The target is a DprA winged helix domain-containing protein from a Spirochaetales bacterium, possibly just one domain of it: MELSGTSFPLGSKEARQAVRLVKILKGAKLTTGALGLALECDEATLLPQLIDLELNGVVEYKKGEGWQLRQELSC

The starting binder was this nanobody: QVKLQESGGGLVQPGESLTLSCAVSVRISSLIAAGWYRQAPGKQREMVASIFSSGSARYLDSVKGRFTVSRDNTKNTVKLQMNSLKPEDTAIYYCNAREFYRGELDQYWGQGTQVTVSS

This is the structural model for those sequences.
């Protein structure tokens, strides 16, 4: 099982949601609204989880297009 | 459009404390997240502390236990209490806010305030 890259405690509802978010975003770019529909979860609940993943470098948000997994980390 | 104005930076000695404040032009309760980033010369900007609409806060590991982020909904400000300052905390500190409006997540930055920790 792949870890979510989240700062929330393992086994928490937030950590389980982060795993689902990463799985849905594999190979996809989805708006916050589309993610809410797919997960049957309102946007206000998802956004802290998405921002946490963004801060961990796992996802990125592109205005007008939505969320996607970070494609490559340059270093 | 959200405007952010930082204050409280300055020059201090190691071990001293500073409080940064960020005045926000919209109701702070409308923000999903607000917080502080910093950038030292020659380095990339890094998250220092963020506070979410839930009241949860998240910190850079190297400042955890020394820095505290908070919001004051009455004064409409985001604050960063910085204790036990070290020379490596020297940087320009930027206020940041994330607003969700009409299906879009927007990000706003302040102009920055310099914090210098030096003997």
């Amino acid at each position: 099982m792949e870890l979510s890259g989240t700062s929330f405690p393992l086994g928490s509802k937030e950590a389980r949601q982060a795993v689902r978010l990463v799985k849905i975003l594999k190979g996809a770019k989805l708006t916050t609204g589309a993610l809410g529909l797919a997960l049957e979860c309102d946007e206000a609940t998802l956004l802290p989880q998405l921002i946490d993943l963004e801060l961990n470098g796992v996802v990125e948000y592109k205005k007008g297009e939505g969320w996607q997994l970070r494609q490559e980390l340059s270093c | 459009q959200v405007k952010l104005q930082e204050s409280g930076g300055g020059l201090v000695q190691p071990g001293e404390s500073l409080t940064l404040s960020c005045a926000v032009s919209v109701r702070i309760s409308s923000l999903i997240a607000a917080g502080w980033y910093r950038q030292a010369p020659g380095k990339q900007r890094e998250m220092v502390a963020s506070i979410f609409s839930s009241g949860s806060a998240r910190y850079l590991d190297s400042v955890k236990g020394r820095f505290t982020v908070s919001r004051d909904n009455t004064k409409n400000t985001v604050k960063l209490q910085m204790n036990s300052l070290k020379p490596e905390d020297t940087a320009i500190y930027y206020c940041n806010a994330r607003e969700f409006y009409r299906g879009e997540l927007d990000q706003y930055w302040g102009q920055g305030t310099q914090v210098t920790v030096s003997s």

The site centers on a target helix carrying L47, P48, I51, D52, E54, L55 and N56. Nearby lie S7 and F8 in a loop, Y61 and W67 on strands, and K63 and G64 in another loop. All structures and outcomes here were computed, and none was measured. Residues are numbered sequentially along each chain, without an antibody numbering scheme.

## Variant 1: positions 98, 100 and 106

Three CDR3 residues changed: R to D at position 98, F to V at 100 and D to T at 106. R98 and D106 had formed salt bridges with the target's E54 and K63, while F100 lay against its T32, E43 and L47. The variant scored far below the starting design, and no reliable complex emerged. Reversing one charge, removing another and shrinking a hydrophobic side chain could each have contributed.

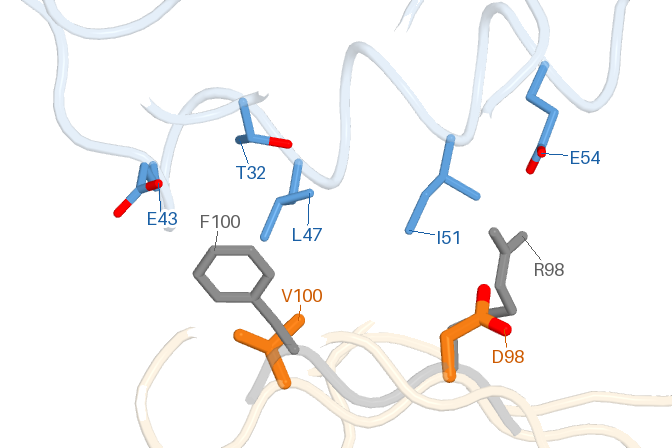
F100V and R98D overlaid on the earlier pose, with old side chains gray, new ones orange and target residues, including L47 and E54, blue. The close-ups each come from a single predicted structure, whose polar contacts are dashed; the text follows the consensus of the predictions, so the two can differ.

## Variant 2: position 58

The substitution was R to H at position 58, in CDR2. The arginine had touched the target's S7 and L55, paired with D52 and hydrogen-bonded to N56 and the D52 backbone. This was predicted to be deleterious, and the binding geometry became uncertain. Histidine, shorter and mostly uncharged, probably could not maintain that network.

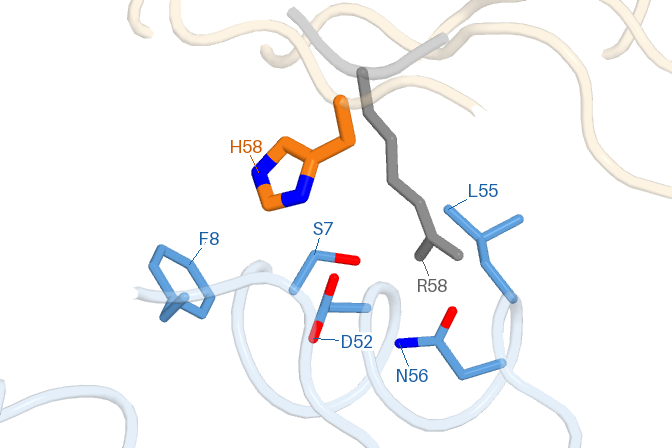
R58H near target S7, D52, L55 and N56.

## Variant 3: positions 58, 103 and 104

Next came R to Y at position 58, G to W at 103 and E to S at 104. R58 had held the target's D52, G103 had grazed its Y61, and E104 had hydrogen-bonded to Y61 and the G64 backbone. Together they were computed to be strongly unfavorable. With no dependable pose, the cause could not be traced to one substitution.

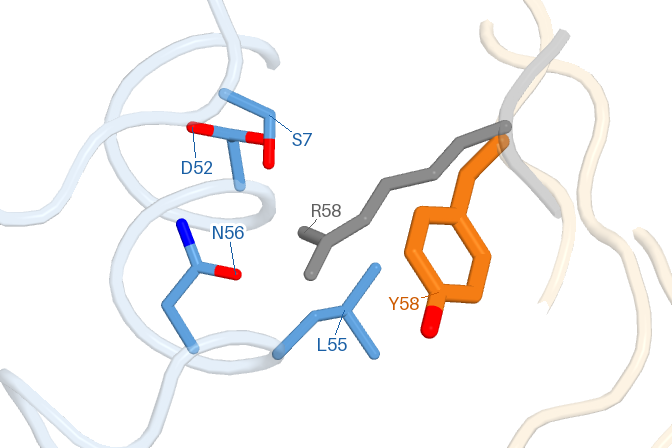
R58Y overlaid on the earlier pose, near target S7, D52, L55 and N56.

## Variant 4: positions 50 and 56

Two CDR2 serines were replaced, S to F at position 50 and S to L at 56. The first had only brushed the target's L55, and the second had no consistent contact. The variant ranked higher than the starting design and became the best design so far. F50 now rested on the target's L55 and the binder's L56 on its F8, so burying more hydrophobic surface probably helped, though neither substitution was tested alone.

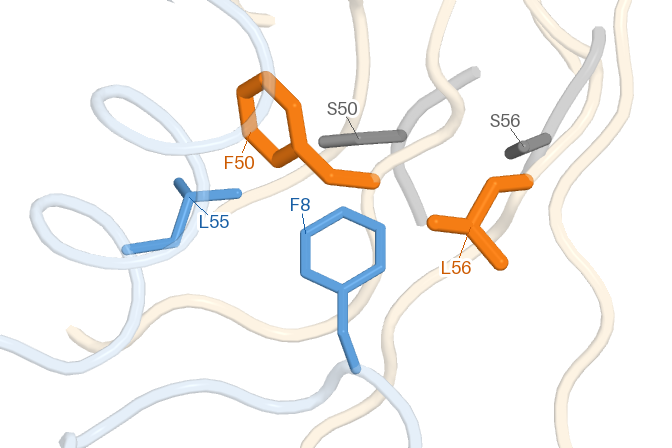
S50F and S56L with target F8 and L55.

## Variant 5: positions 32 and 58

With F50 and L56 carried forward, this variant made I to Y at position 32, in CDR1, and R to Y at 58. I32 had sat against the target's L47 and I51, and R58 had bonded to its S7, D52 and N56. The pair scored far below the best design so far. The complex could not be placed with confidence, perhaps because two new rings were hard to fit in these surroundings.

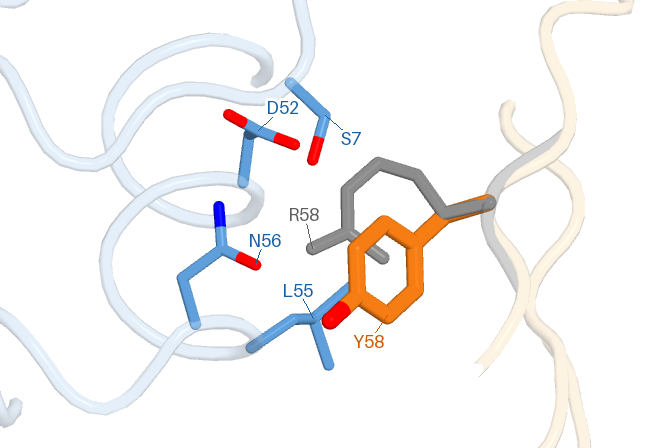
R58Y laid onto the earlier pose beside target S7, D52, L55 and N56.

## Variant 6: positions 50, 103 and 105

Here the substitutions were F to S at position 50, G to E at 103 and L to G at 105. F50 had covered the target's L55, and G103 had skimmed its Y61. L105 had nestled among the target's I51, Y61 and W67, with a backbone hydrogen bond to Y61. The set was predicted to be highly deleterious and gave no convincing pose. Stripping away two hydrophobic side chains is a plausible reason.

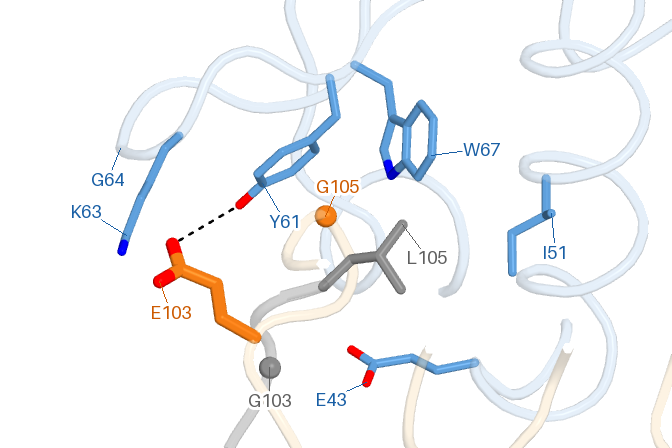
L105G and G103E near target I51, Y61, K63 and W67.

## Variant 7: positions 32 and 52

I to Y at position 32 was paired with F to I at 52. The old isoleucine had touched the target's L47 and I51, and the phenylalanine its P48, I51 and D52. This variant ranked lower than the best design so far. Y32 kept the same partners, and I52 met the target's F8 and P48. Despite a few contacts gained elsewhere, R58 lost its salt bridge to the target's D52 and its hold on S7, which may explain the drop.

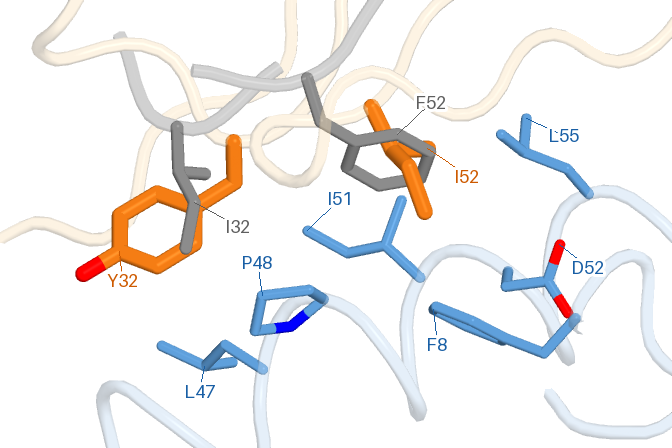
F52I and I32Y with target F8, L47, P48 and I51.

## Variant 8: positions 52, 98 and 104

This variant combined F to T at position 52, R to Q at 98 and E to Q at 104. F52 had lain along the target's helix, R98 had paired with its E54, and E104 had bonded to its Y61 and G64. The result was computed to be very unfavorable, with no trustworthy pose. Losing an aromatic ring and two charges at once probably removed too much.

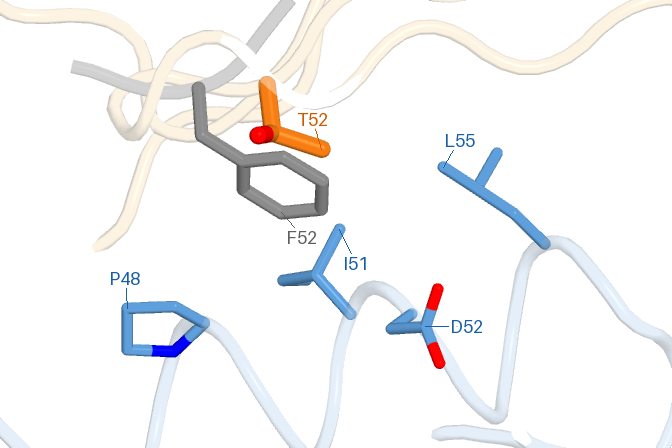
F52T beside target P48, I51, D52 and L55.

## Variant 9: positions 32, 52 and 58

Three earlier substitutions came together: I to Y at position 32, F to I at 52 and R to Y at 58. The old residues had lined the target's helix from L47 to N56, with R58 supplying the salt bridge to D52. The combination scored far above the best design so far and replaced it.

Y32 now spread over the target's A44, L47 and P48, and I52 touched its F8, P48 and I51. Y58 lay against the target's S7, D52 and L55 and hydrogen-bonded to D52. The binder's S54, L56 and E104 gained contacts too.

The substitutions appear to depend on each other. Variant 5 lacked only I52, variant 7 lacked only Y58, and both ranked lower. Perhaps the smaller isoleucine made room for the tyrosines, in an arrangement that suited Y58 more than arginine.

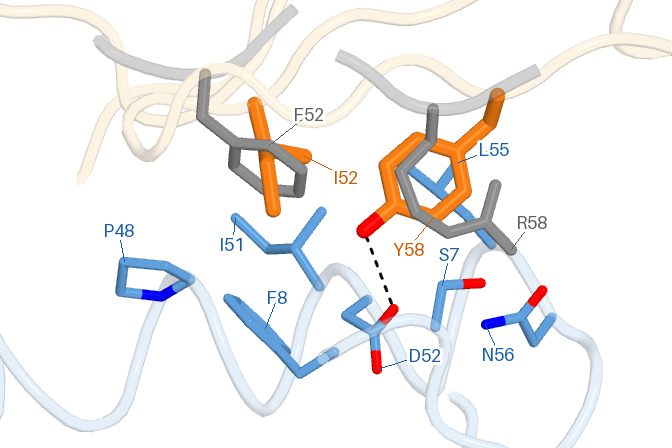
F52I and R58Y with target S7, F8, P48, D52 and L55.

## Variant 10: positions 56 and 105

Building on that trio, the next variant made L to I at position 56 and L to F at 105. The first leucine had touched the target's S7 and F8, and the second its I51, Y61 and W67. These substitutions were predicted to be strongly deleterious. I56 made no lasting contact, while F105 added the target's L47 but lost the backbone hydrogen bond to Y61. Shape seemed to matter as well as hydrophobicity.

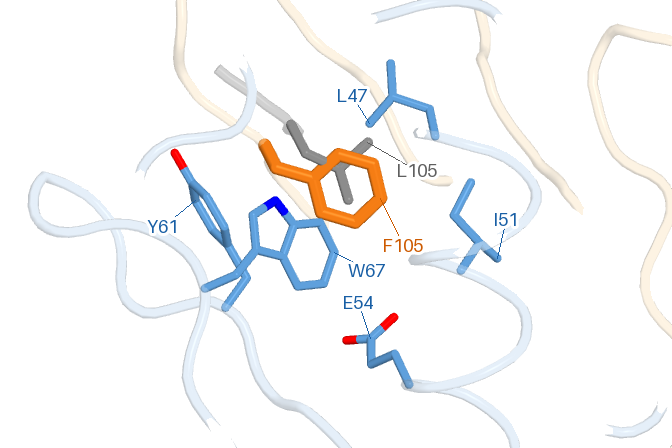
L105F among target L47, I51, Y61 and W67.

## Variant 11: positions 32 and 56

Y to Q at position 32 accompanied L to I at 56. The tyrosine had covered the target's A44, L47 and P48, and the leucine its S7 and F8. The variant ranked lower. Q32 touched the target's L47 and I51, I56 kept only F8, and the binder's A33 and I52 each lost a contact. Reduced coverage of the helix and loop is a likely explanation.

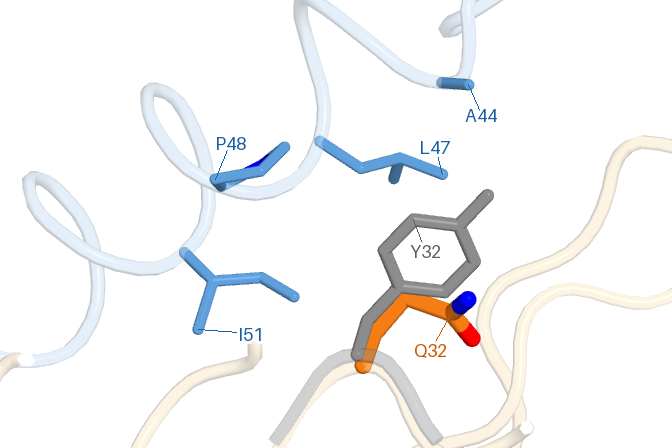
Y32Q near target A44, L47, P48 and I51.

## Variant 12: positions 52 and 104

The substitutions were I to Y at position 52 and E to N at 104. I52 had fitted against the target's F8, P48 and I51, and E104 had engaged its Y61, K63 and G64. This was computed to be highly unfavorable, leaving the pose unresolved. A ring at 52 may have crowded the interface, and asparagine may have been too short to replace glutamate.

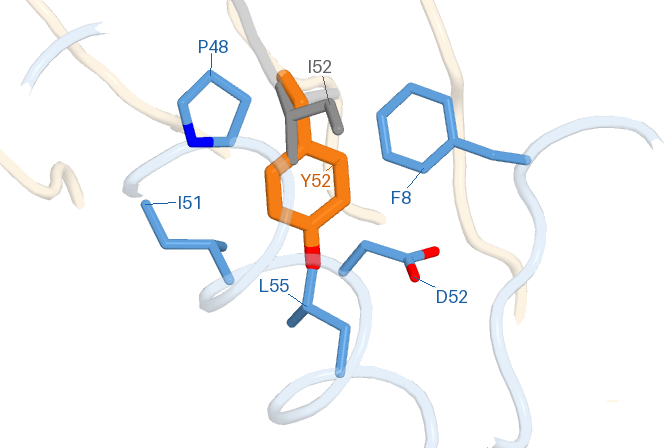
I52Y overlaid on the earlier pose, near target F8, P48 and I51.

## Variant 13: position 54

S to Y at position 54 enlarged a CDR2 residue that had touched the target's F8. It scored below the best design so far. The tyrosine kept F8 and reached the target's E14 and P48, but the binder's I52 lost I51 and its E104 lost K63. The ring may have gained its contacts by nudging the rest of the binder out of place.

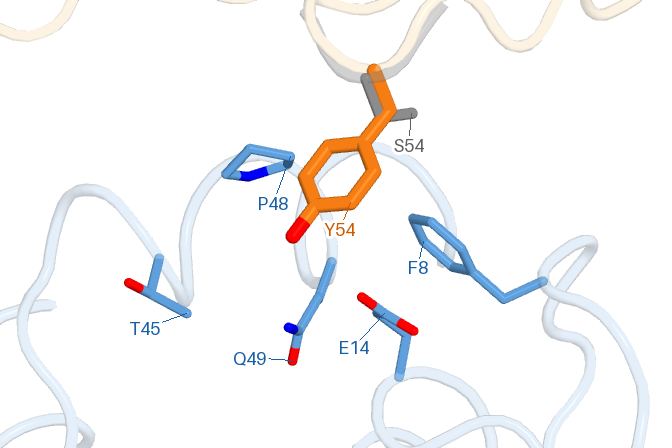
S54Y with target F8, E14 and P48.

## Variant 14: positions 104 and 105

Adjacent residues changed, E to Q at position 104 and L to F at 105. Both had hydrogen-bonded to the target's Y61, and E104 also to its G64 backbone. The variant ranked far lower. Q104 retained only a contact with the target's K63, and F105 again added L47 while losing its backbone bond. The missing hydrogen bonds probably outweighed the extra packing.

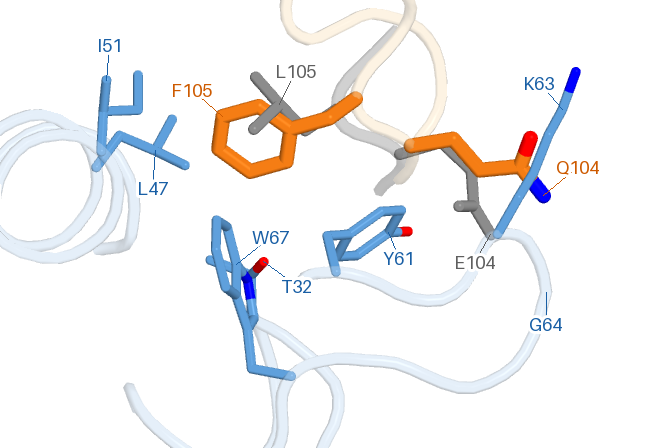
L105F and E104Q near target L47, Y61, K63, G64 and W67.

## Variant 15: positions 104 and 105

The same pair, which had gripped the target around Y61, was changed by E to Y at position 104 and L to I at 105. The effect was predicted to be severely deleterious, and no clear binding mode remained. Losing the charge beside the target's K63, or branching a side chain closer to the backbone, may have disturbed this part of CDR3.

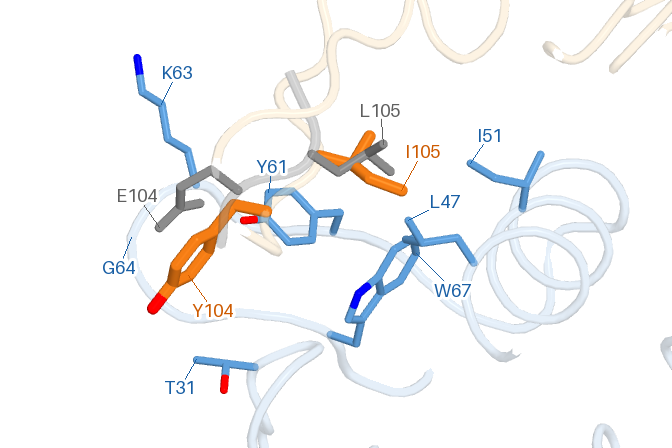
L105I and E104Y near target I51, Y61, K63 and W67.

## Variant 16: positions 32, 52 and 58

This variant made Y to V at position 32, I to F at 52 and Y to R at 58, replacing residues that had spanned the target's helix and reached its S7 and F8. It was computed to be unfavorable. R58 regained the salt bridge to the target's D52 and F52 lay along the helix, but V32 touched only I51. The binder's S54 and L56 also lost F8 and S7, respectively. The salt bridge apparently did not make up for the lost packing.

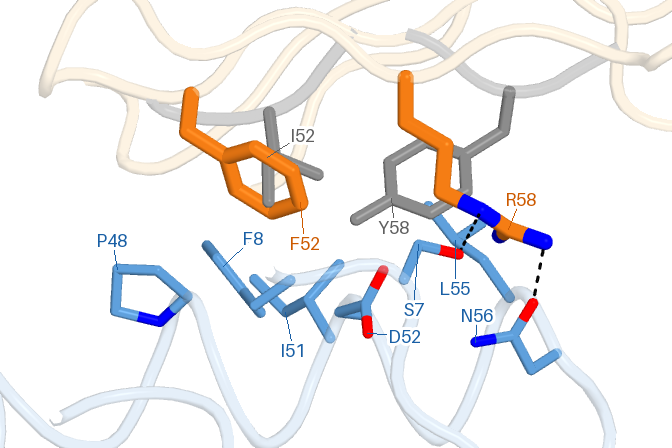
I52F and Y58R with target S7, F8, P48, D52 and N56.

## Variant 17: position 50

F to I at position 50 altered a residue resting on the target's L55. The substitution was predicted to be beneficial, and this became the best design so far. I50 kept the same partner, while the binder's L105 gained the target's L47 and its I52 lost I51. These small shifts do not clearly explain the improvement.

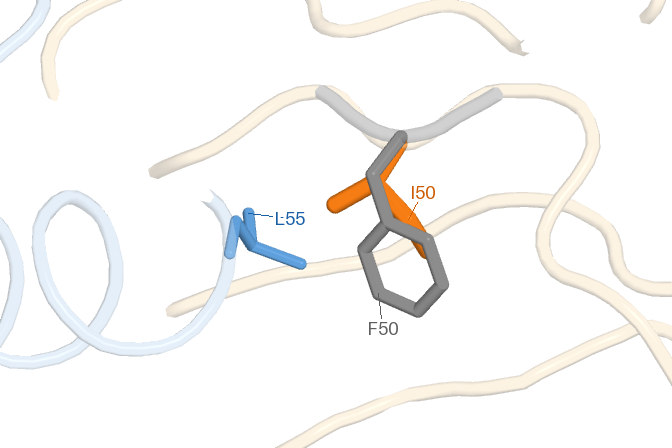
F50I beside target L55.

## Variant 18: positions 33, 56 and 58

With I50 in place, the substitutions were A to F at position 33, L to N at 56 and Y to K at 58. A33 had touched the target's I51, L56 its S7 and F8, and Y58 its S7, D52 and L55. The variant scored far below the best design so far and had no credible pose. Crowding at 33 and lost hydrophobic surface at 56 and 58 are both possible causes.

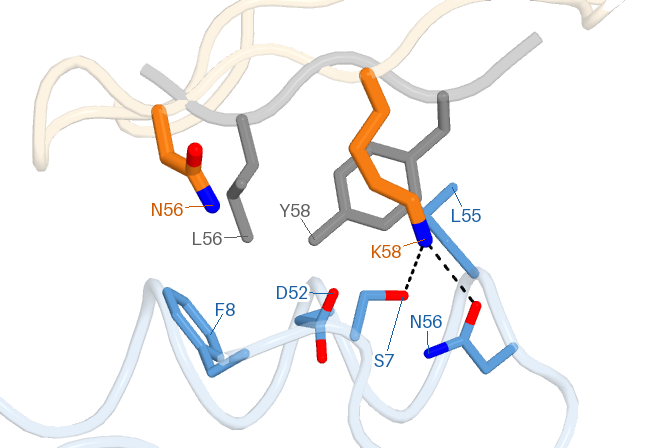
Y58K and L56N near target S7, F8, D52 and L55.

## What this target wants

Variant 17 was the best overall, ranking far higher than the starting design with a confidently predicted interface. It carried Y32, I50, I52, L56 and Y58: QVKLQESGGGLVQPGESLTLSCAVSVRISSLYAAGWYRQAPGKQREMVAIIISSGLAYYLDSVKGRFTVSRDNTKNTVKLQMNSLKPEDTAIYYCNAREFYRGELDQYWGQGTQVTVSS

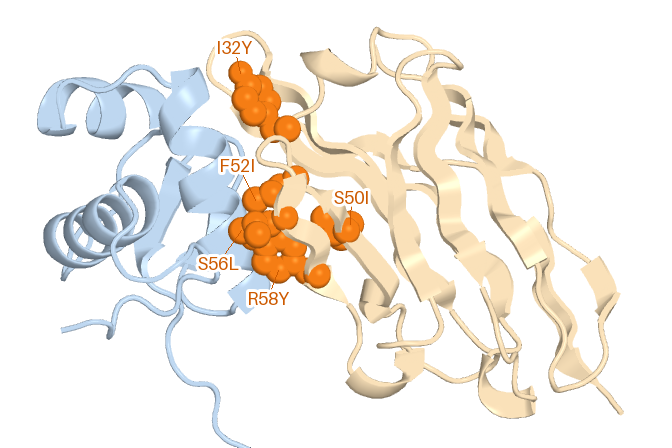
The final complex, with the target pale blue, the binder pale orange and side chains that differ from the start as orange spheres.

The predictions favor well-fitted hydrophobic cover over the target's helix and its S7–F8 loop. On the binder, that means tyrosine at 32 over A44, L47 and P48, isoleucine at 50 against L55, isoleucine at 52 on P48, and leucine at 56 against S7 and F8. Tyrosine at 58 adds packing and a hydrogen bond to the target's D52, but it was favored only alongside Y32 and I52.

In CDR3, the predictions favor the original residues, although these were only ever changed in groups. R98 and D106 complement the target's E54 and K63, and F100 covers its T32, E43 and L47. E104 bonds to the target's Y61 and G64, while L105 fits among its L47, I51, Y61 and W67 and keeps a backbone bond to Y61.

The changes to avoid, by these predictions, are a bulky ring at binder position 54, breaking up the trio at 32, 52 and 58, and giving up the CDR3 charges or hydrogen bonds. Extra contacts from one side chain were no guarantee of a higher rank when others were lost.